User: The target is signal recognition particle 19 kDa protein from Methanosphaera stadtmanae: MKTIIWPTYINSEHSRGEGRKLSLEESVEEPKIREISQSLKKLKIQYVVEHNKSYPGSWWEKSGRVVVEQEDMTKLELLRAIAKNIKNSRNN

The starting antibody Fv, with its heavy chain (HC) and light chain (LC) each numbered sequentially, is: VH: QVQLVQSGAEVKKPGASVKVSCKGSGYKFTSYYIHWVRQAPGQRLEWIGEIQPAKGETKYNQKFKGRVTLTVDISASTAYMELSSLRSEDTAVYYCARQRPLNALLIWGQGTLVTVSS VL: DVVMTQSPLSLPVTPGEPASISCRSSQSLLSSFGIDYLNWYLQKPGQSPQLLIYGATSRASGVPDRFSGSGSGTDFTLKISRVEAEDVGVYYCMQSLSDHYTFGQGTKVEIK

Computed backbone of the complex, before any changes:
């Protein structure tokens, strides 16, 4: 299944109306596309980074996005795993 | 349905090489790592290595580095394990397995018996 | 290498009774994802291994709920609440945190 991951999905600086999909507690401040892709590499999930893409509700920000194809994790499970790894990696 | 089907049993002499195939079906072959695991008679499972099919990137158990080569043929949806300089202790059933996220081995091939005898 | 140690290595059981298998790792298996990379497999006689538990506690799809995993860090347990005849075989724990996956010795479960 094809899944699109926008940084706004896990960004604690964004409202749910701006695209956040996790609770503030689960989310991370200003996640970078590289942090998302490195989390996916560590999970051994194949991904493609699409630079110069903007989330529809935030057209003024070219955050990029990551496209993945995998069938074993739900989108929510994947977002939580990515956010957790970014937090833990930043605390190092 | 997701399947991994391996090539048939092999009998080899010491010093020879063997190449075992593992054909994947029912899924996008390039989206999942393929792992190889062996089991000598009466022994535990032993991890050999992994390959990322899209890029051909590999990691090997150091025990086998230098003797094992993992490759893929993407157009055939097939992974290969080649083991060279065979010895009698290489007699084992060789499995391929497809990884799921969180590094578990969910889908297994049926296994290929490789017998090395003089 | 991360060493995986199982006990017991042989486990004769009576059908309908519980069974418990221990697995200890030489290093913590807790990942940066907050999940332990500890997996349990069953190899039934004459068959390939099948995944039972991943992430120390999560059942793979289609695995009966009589199987449960617990533990974290270095100490893990697989429990079978009521053993059935189809549960015979060799159970392996595996760590997949490091770049070199390693299995325990195996626990042979037999009906008595």
């Amino acid at each position: 299944m094809k899944t699109i991951i926008w940084p706004t999905y896990i960004n604690s600086e964004h409202s749910r109306g701006e695209g956040r999909k996790l609770s503030l507690e689960e989310s991370v401040e200003e996640p970078k596309i590289r942090e998302i892709s490195q989390s996916l590499k560590k999970l051994k999930i194949q991904y493609v980074v699409e630079h110069n893409k903007s989330y529809p509700g935030s057209w003024w920000e070219k955050s990029g996005r990551v496209v993945v194809e995998q069938e074993d994790m739900t989108k929510l499970e994947l977002l939580r795993a990515i956010a957790k790894n970014i937090k833990n990696s930043r605390n190092n | 349905q997701v399947q991994l089907v391996q090539s048939g049993a092999e009998v080899k002499k010491p010093g020879a090489s063997v190449k075992v195939s593992c054909k994947g079906s029912g899924y996008k072959f390039t989206s999942y790592y393929i792992h190889w695991v062996r089991q000598a008679p009466g022994q535990r499972l032993e991890w050999i290595g992994e390959i990322q099919p899209a890029k051909g990137e590999t990691k090997y158990n150091q025990k086998f580095k230098g003797r094992v080569t993992l490759t893929v043929d993407i157009s055939a949806s097939t992974a290969y394990m080649e083991l060279s300089s065979l010895r009698s202790e290489d007699t084992a059933v060789y499995y391929c397995a497809r990884q799921r996220p969180l590094n578990a081995l969910l889908i297994w091939g049926q296994g290929t018996l490789v017998t090395v005898s003089s | 290498d991360v060493v995986m140690t199982q006990s017991p290595l042989s486990l004769p059981v009576t059908p309908g009774e519980p069974a418990s298998i221990s697995c200890r790792s030489s290093q913590s298996l807790l990942s940066s994802f907050g999940i332990d990379y500890l997996n349990w497999y069953l190899q039934k006689p004459g068959q390939s291994p099948q995944l039972l538990i991943y992430g120390a506690t999560s059942r793979a799809s289609g695995v009966p709920d009589r199987f449960s995993g617990s533990g974290s860090g270095t100490d893990f347990t697989l429990k079978i609440s009521r053993v059935e005849a189809e549960d015979v075989g060799v159970y392996y724990c595996m760590q997949s945190l490091s770049d070199h996956y390693t299995f325990g010795q195996g626990t042979k479960v037999e009906i008595k």

Advisor: All structures and outcomes here are model predictions, untested by experiment.

User: What does HC R100K, in CDR-H3, do in the first round?

Advisor: Predicted affinity holds steady, so the starting design remains the baseline. Lysine rests against target D72 as arginine does, keeping a positive charge beside an acid, which may explain the tolerance.

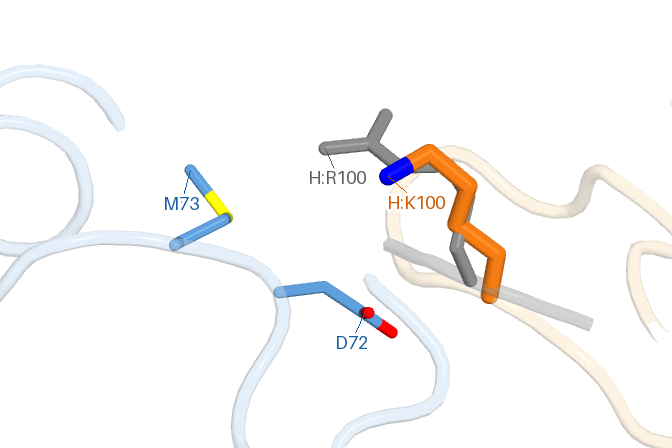
HC R100K beside target D72 and M73, with the old side chain gray, the new one orange and target residues blue. These views use one predicted model apiece and draw its polar contacts as dashes; the text counts only contacts that most of the models share.

User: And HC P101Y, next door?

Advisor: It scores level with the baseline and is not kept. Proline contacts target I45, D72 and M73, whereas tyrosine lies against L43 and M73 and hydrogen-bonds to D72 through its own backbone. This largely nonpolar patch seems to accommodate either ring.

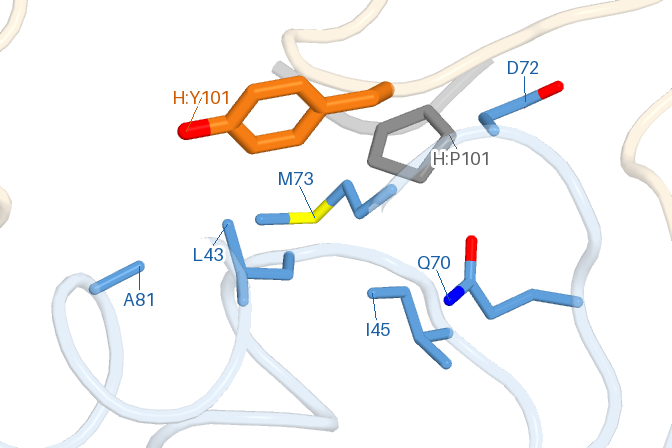
HC P101Y among target L43, I45, D72 and M73.

User: What about HC T30K/L102V, in CDR-H1 and CDR-H3?

Advisor: Computed binding is about the same, and the baseline stays. HC K30 makes a backbone hydrogen bond to target Q46, which threonine only grazes, while the shorter HC V102 gives up a faint contact with target L43. HC Q52 loses its own bond to Q46, so gains and losses may cancel.

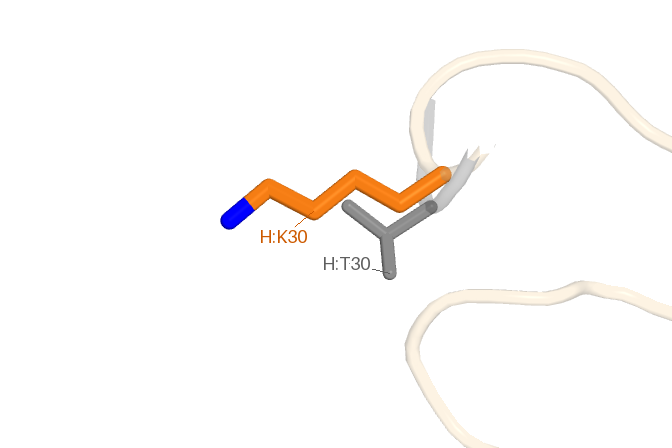
HC T30K, with no target residue near enough to be drawn.

User: How does HC T30N/Y33V, both in CDR-H1, fare?

Advisor: The model sees no real change, so neither mutation is retained. HC position 30 stays at the fringe of target Q46, and valine still meets target K44 in place of tyrosine. An aromatic ring at HC 33 appears dispensable here.

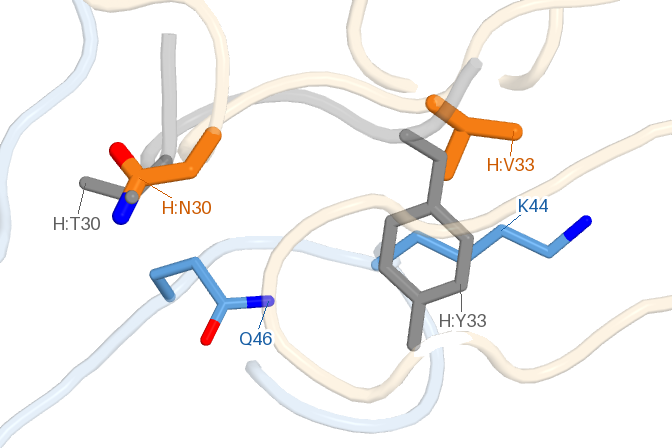
HC T30N/Y33V near target K44 and Q46.

User: What happens with HC N103S in CDR-H3?

Advisor: Predicted affinity hardly moves, leaving the baseline in place. Asparagine brushes target L43 and K44, and serine only K44. Polar contacts disappear elsewhere, including the salt bridge from HC R98 to target D72, which suggests they contribute little.

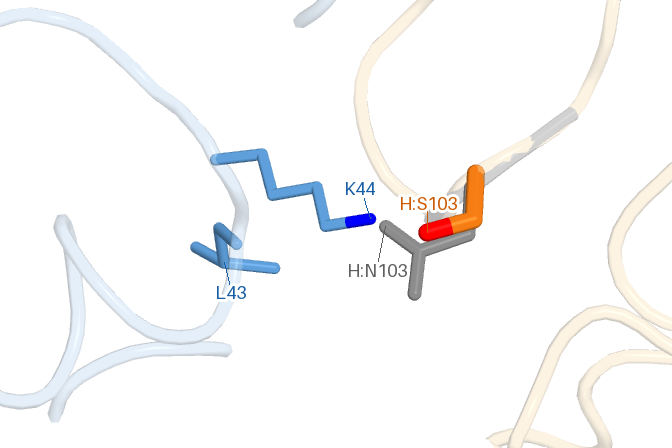
HC N103S next to target L43 and K44.

User: And HC S31L in CDR-H1?

Advisor: It is computed to be slightly favorable and becomes the baseline. Serine scarcely reaches target Q46 and E69, while leucine packs against both. Polar side chains have carbon stems, and covering them plausibly supplies the gain, even as HC R98 loses its salt bridge to target D72.

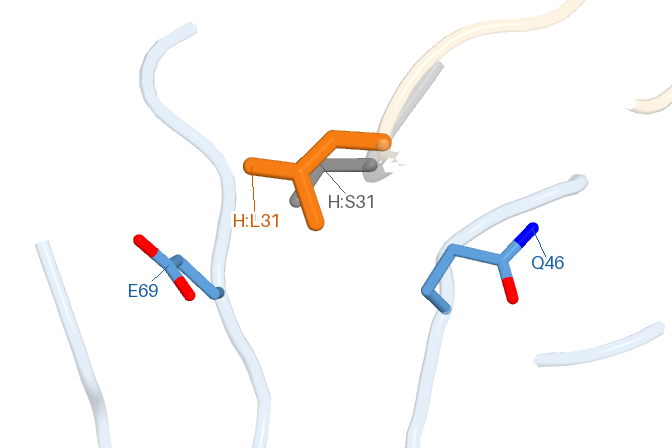
HC S31L beside target Q46 and E69.

User: What comes of HC Y33F/Q99F with LC S32T, spanning CDR-H1, CDR-H3 and CDR-L1?

Advisor: Predicted affinity rises sharply, and all three mutations enter the baseline. Both phenylalanines lie against target K44, as their predecessors do, and may give its long carbon stem a more hydrophobic surface. LC T32 keeps serine's hydrogen bond to target N85 and its backbone bond to N88, and adds a bond to K42. HC L102 also settles against target M73. This round cannot show which mutation matters most.

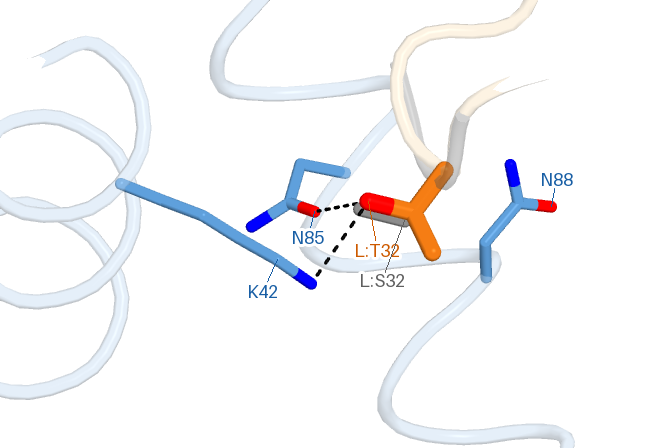
LC S32T with target K42, N85 and N88.

User: From there, what does HC F33D/R100K/L102V do?

Advisor: Computed binding goes down steeply, so the baseline stands. HC D33 trades packing on target K44 for a salt bridge, HC K100 hardly reaches target D72, and HC V102 loses leucine's contact with target M73. HC P101 also comes away from target I45 and M73. The loosening of CDR-H3 is a plausible cause. R100K and L102V are both tolerated in earlier rounds, so the combination or the newer background may matter.

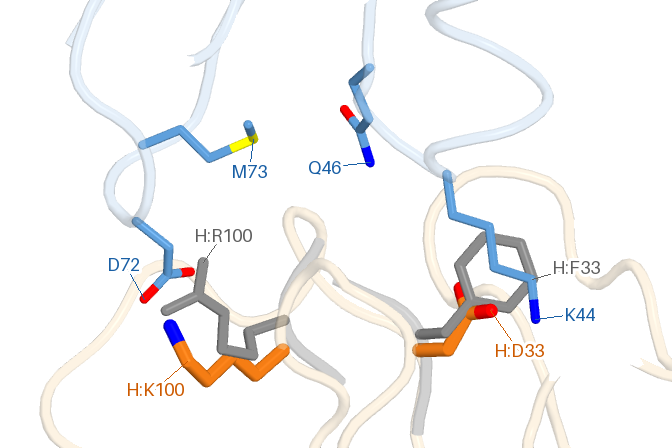
HC F33D/R100K with target K44, Q46, D72 and M73.

User: How about HC F33Y/F99Q with LC T32G?

Advisor: This design is far less likely to bind, by the model, and is set aside. The HC positions return to their original, more polar residues, which still contact target K44. Glycine keeps the backbone bond to target N88 but has no hydroxyl for K42 and N85, and HC L102 leaves target M73. The loss could come from either chain or both.

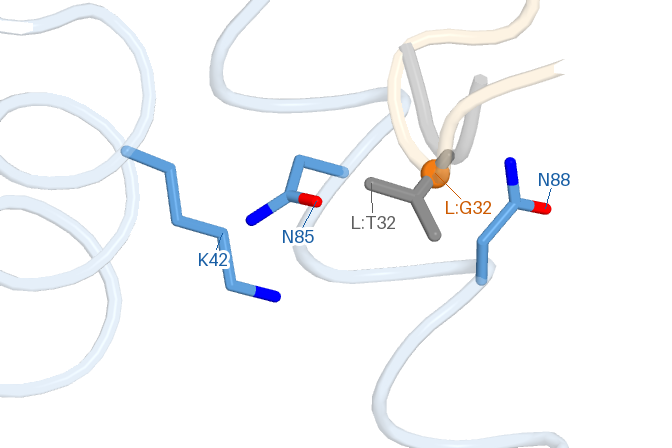
LC T32G facing target K42, N85 and N88.

User: What if the mutations are HC F33D/L106I, the latter in CDR-H3?

Advisor: Predicted affinity is essentially unchanged, and the pair is not adopted. Aspartate again forms a salt bridge with target K44, while either residue at HC 106 only skims target D72. This suggests that F33D alone does not explain the steep drop with HC F33D/R100K/L102V.

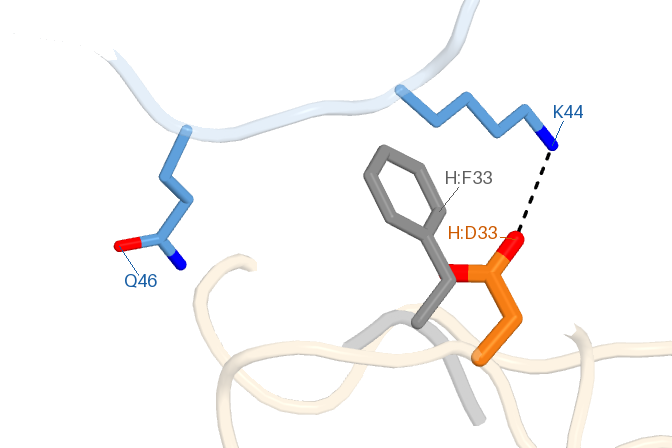
HC F33D near target K44 and Q46.

User: And HC Q52N/A104G, in CDR-H2 and CDR-H3?

Advisor: Computed binding goes up slightly, making this the baseline. The shorter asparagine hydrogen-bonds to target Q46, which glutamine only brushes in the preceding baseline. HC A54 now rests on Q46, and HC L31 shifts from Q46 to target E71. Neither residue at HC 104 has a lasting target contact, but glycine could alter the loop's flexibility, so the credit cannot be assigned.

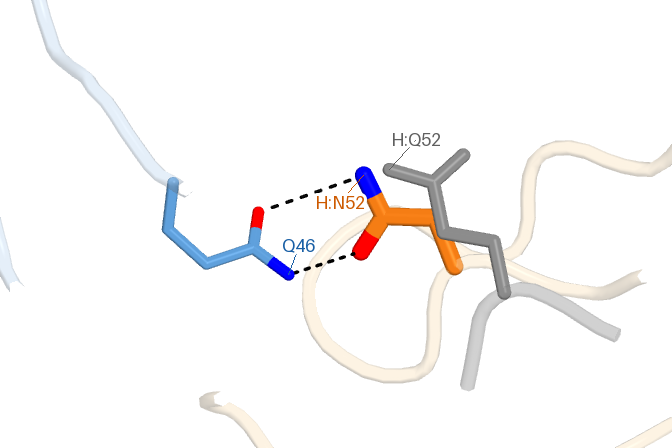
HC Q52N beside target Q46.

User: What does HC L31I with LC T32S give?

Advisor: It scores on a par with the baseline, which is retained. Isoleucine covers target E69 and E71 as leucine does and adds a backbone hydrogen bond to Q46. Serine gives up threonine's packing against target N88, but keeps the bonds to N85 and N88 and adds one to K42. Both swaps seem to preserve the useful chemistry.

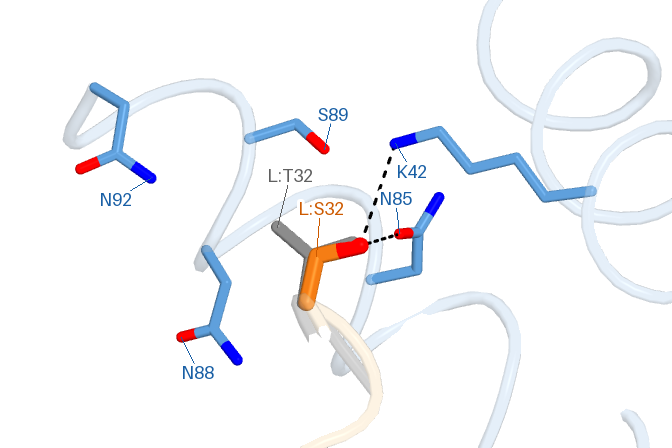
LC T32S among target K42, N85, N88, S89 and N92.

User: And HC F33Y/R100K with LC T32S?

Advisor: The set is computed to be neutral and is not carried forward. Tyrosine still contacts target K44, lysine stays against target D72 without arginine's salt bridge, and serine bonds as in the previous round. Two of the three mutations from the large gain are undone here at no evident cost. That points toward HC F99, although no round changes it alone.

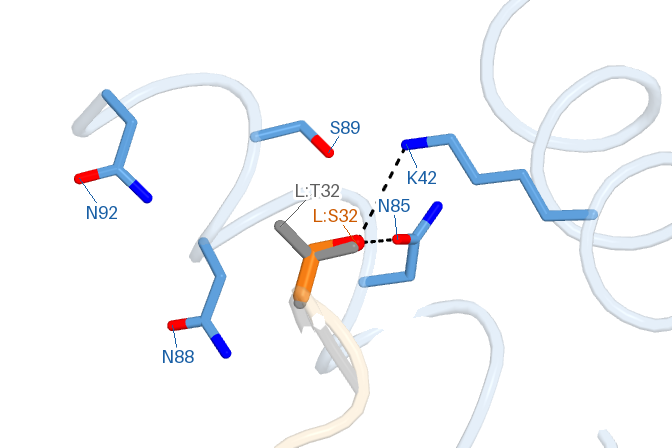
LC T32S with target K42, N85 and N88 nearby.

User: What about LC Y101W in CDR-L3?

Advisor: Predicted affinity stays about where it is, and so does the baseline. Tyrosine has only a glancing contact with target K44, and tryptophan has no stable one. CDR-H3 rearranges: HC F99 leaves K44, while HC R100 moves its packing from target D72 to K44 and I45. The new contacts may compensate, but the result cautions against treating the F99 contact as essential.

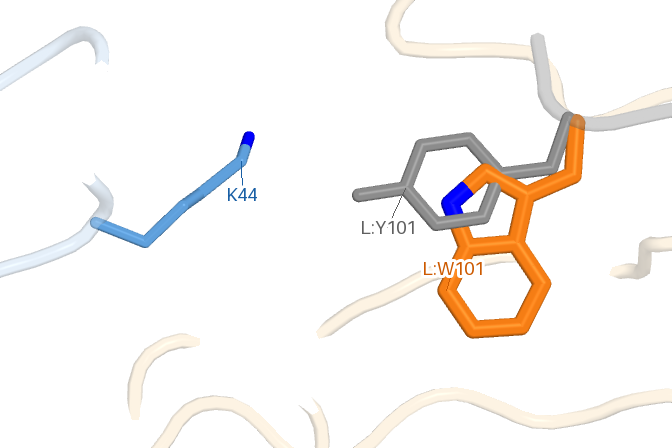
LC Y101W near target K44.

User: Which design is best overall?

Advisor: The one carrying HC S31L/Y33F/Q52N/Q99F/A104G and LC S32T, whose predicted affinity is far above that of the start, with a confidently modelled interface. Its sequence is: VH: QVQLVQSGAEVKKPGASVKVSCKGSGYKFTLYFIHWVRQAPGQRLEWIGEINPAKGETKYNQKFKGRVTLTVDISASTAYMELSSLRSEDTAVYYCARFRPLNGLLIWGQGTLVTVSS VL: DVVMTQSPLSLPVTPGEPASISCRSSQSLLSTFGIDYLNWYLQKPGQSPQLLIYGATSRASGVPDRFSGSGSGTDFTLKISRVEAEDVGVYYCMQSLSDHYTFGQGTKVEIK

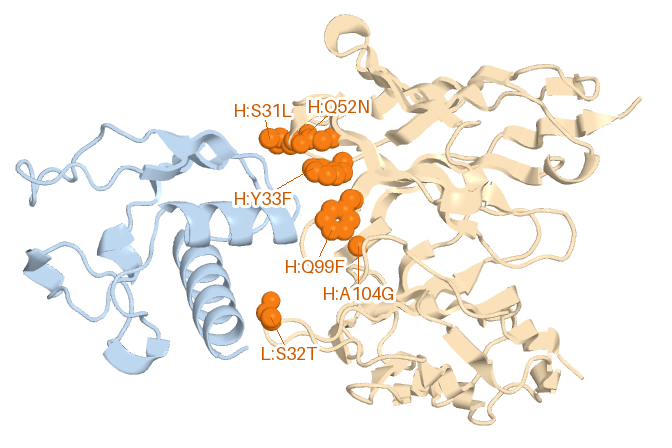
The whole final complex, with the target pale blue, the binder pale orange and side chains that differ from the start as orange spheres.

User: What does this target want from a binder?

Advisor: The predictions favor surrounding target K44 with an acid, HC E50, for its charge and nonpolar surface for its stem. Phenylalanine at HC 99 is the likeliest key choice, by inference, while HC 33 accepts varied side chains. HC P101 and L102 cover target L43, I45 and M73, and LC F33, never varied, lies against the helical surface around target K42 and A81. Beside it, the model favors a small hydroxyl residue at LC 32, threonine or serine, to bond with target N85.

At the acidic patch, the predictions favor leucine or isoleucine at HC 31 against target E69 and E71, with positive residues at HC 28 and 100 facing E69 and D72. Asparagine at HC 52, bonding to target Q46, is modestly favored together with glycine at HC 104.

The combinations to avoid are HC F33D/R100K/L102V, which strips away CDR-H3 packing, and HC F33Y/F99Q with LC T32G, which makes the surroundings of target K44 more polar and removes the LC hydroxyl. In both, new polar contacts fail to rescue predicted binding.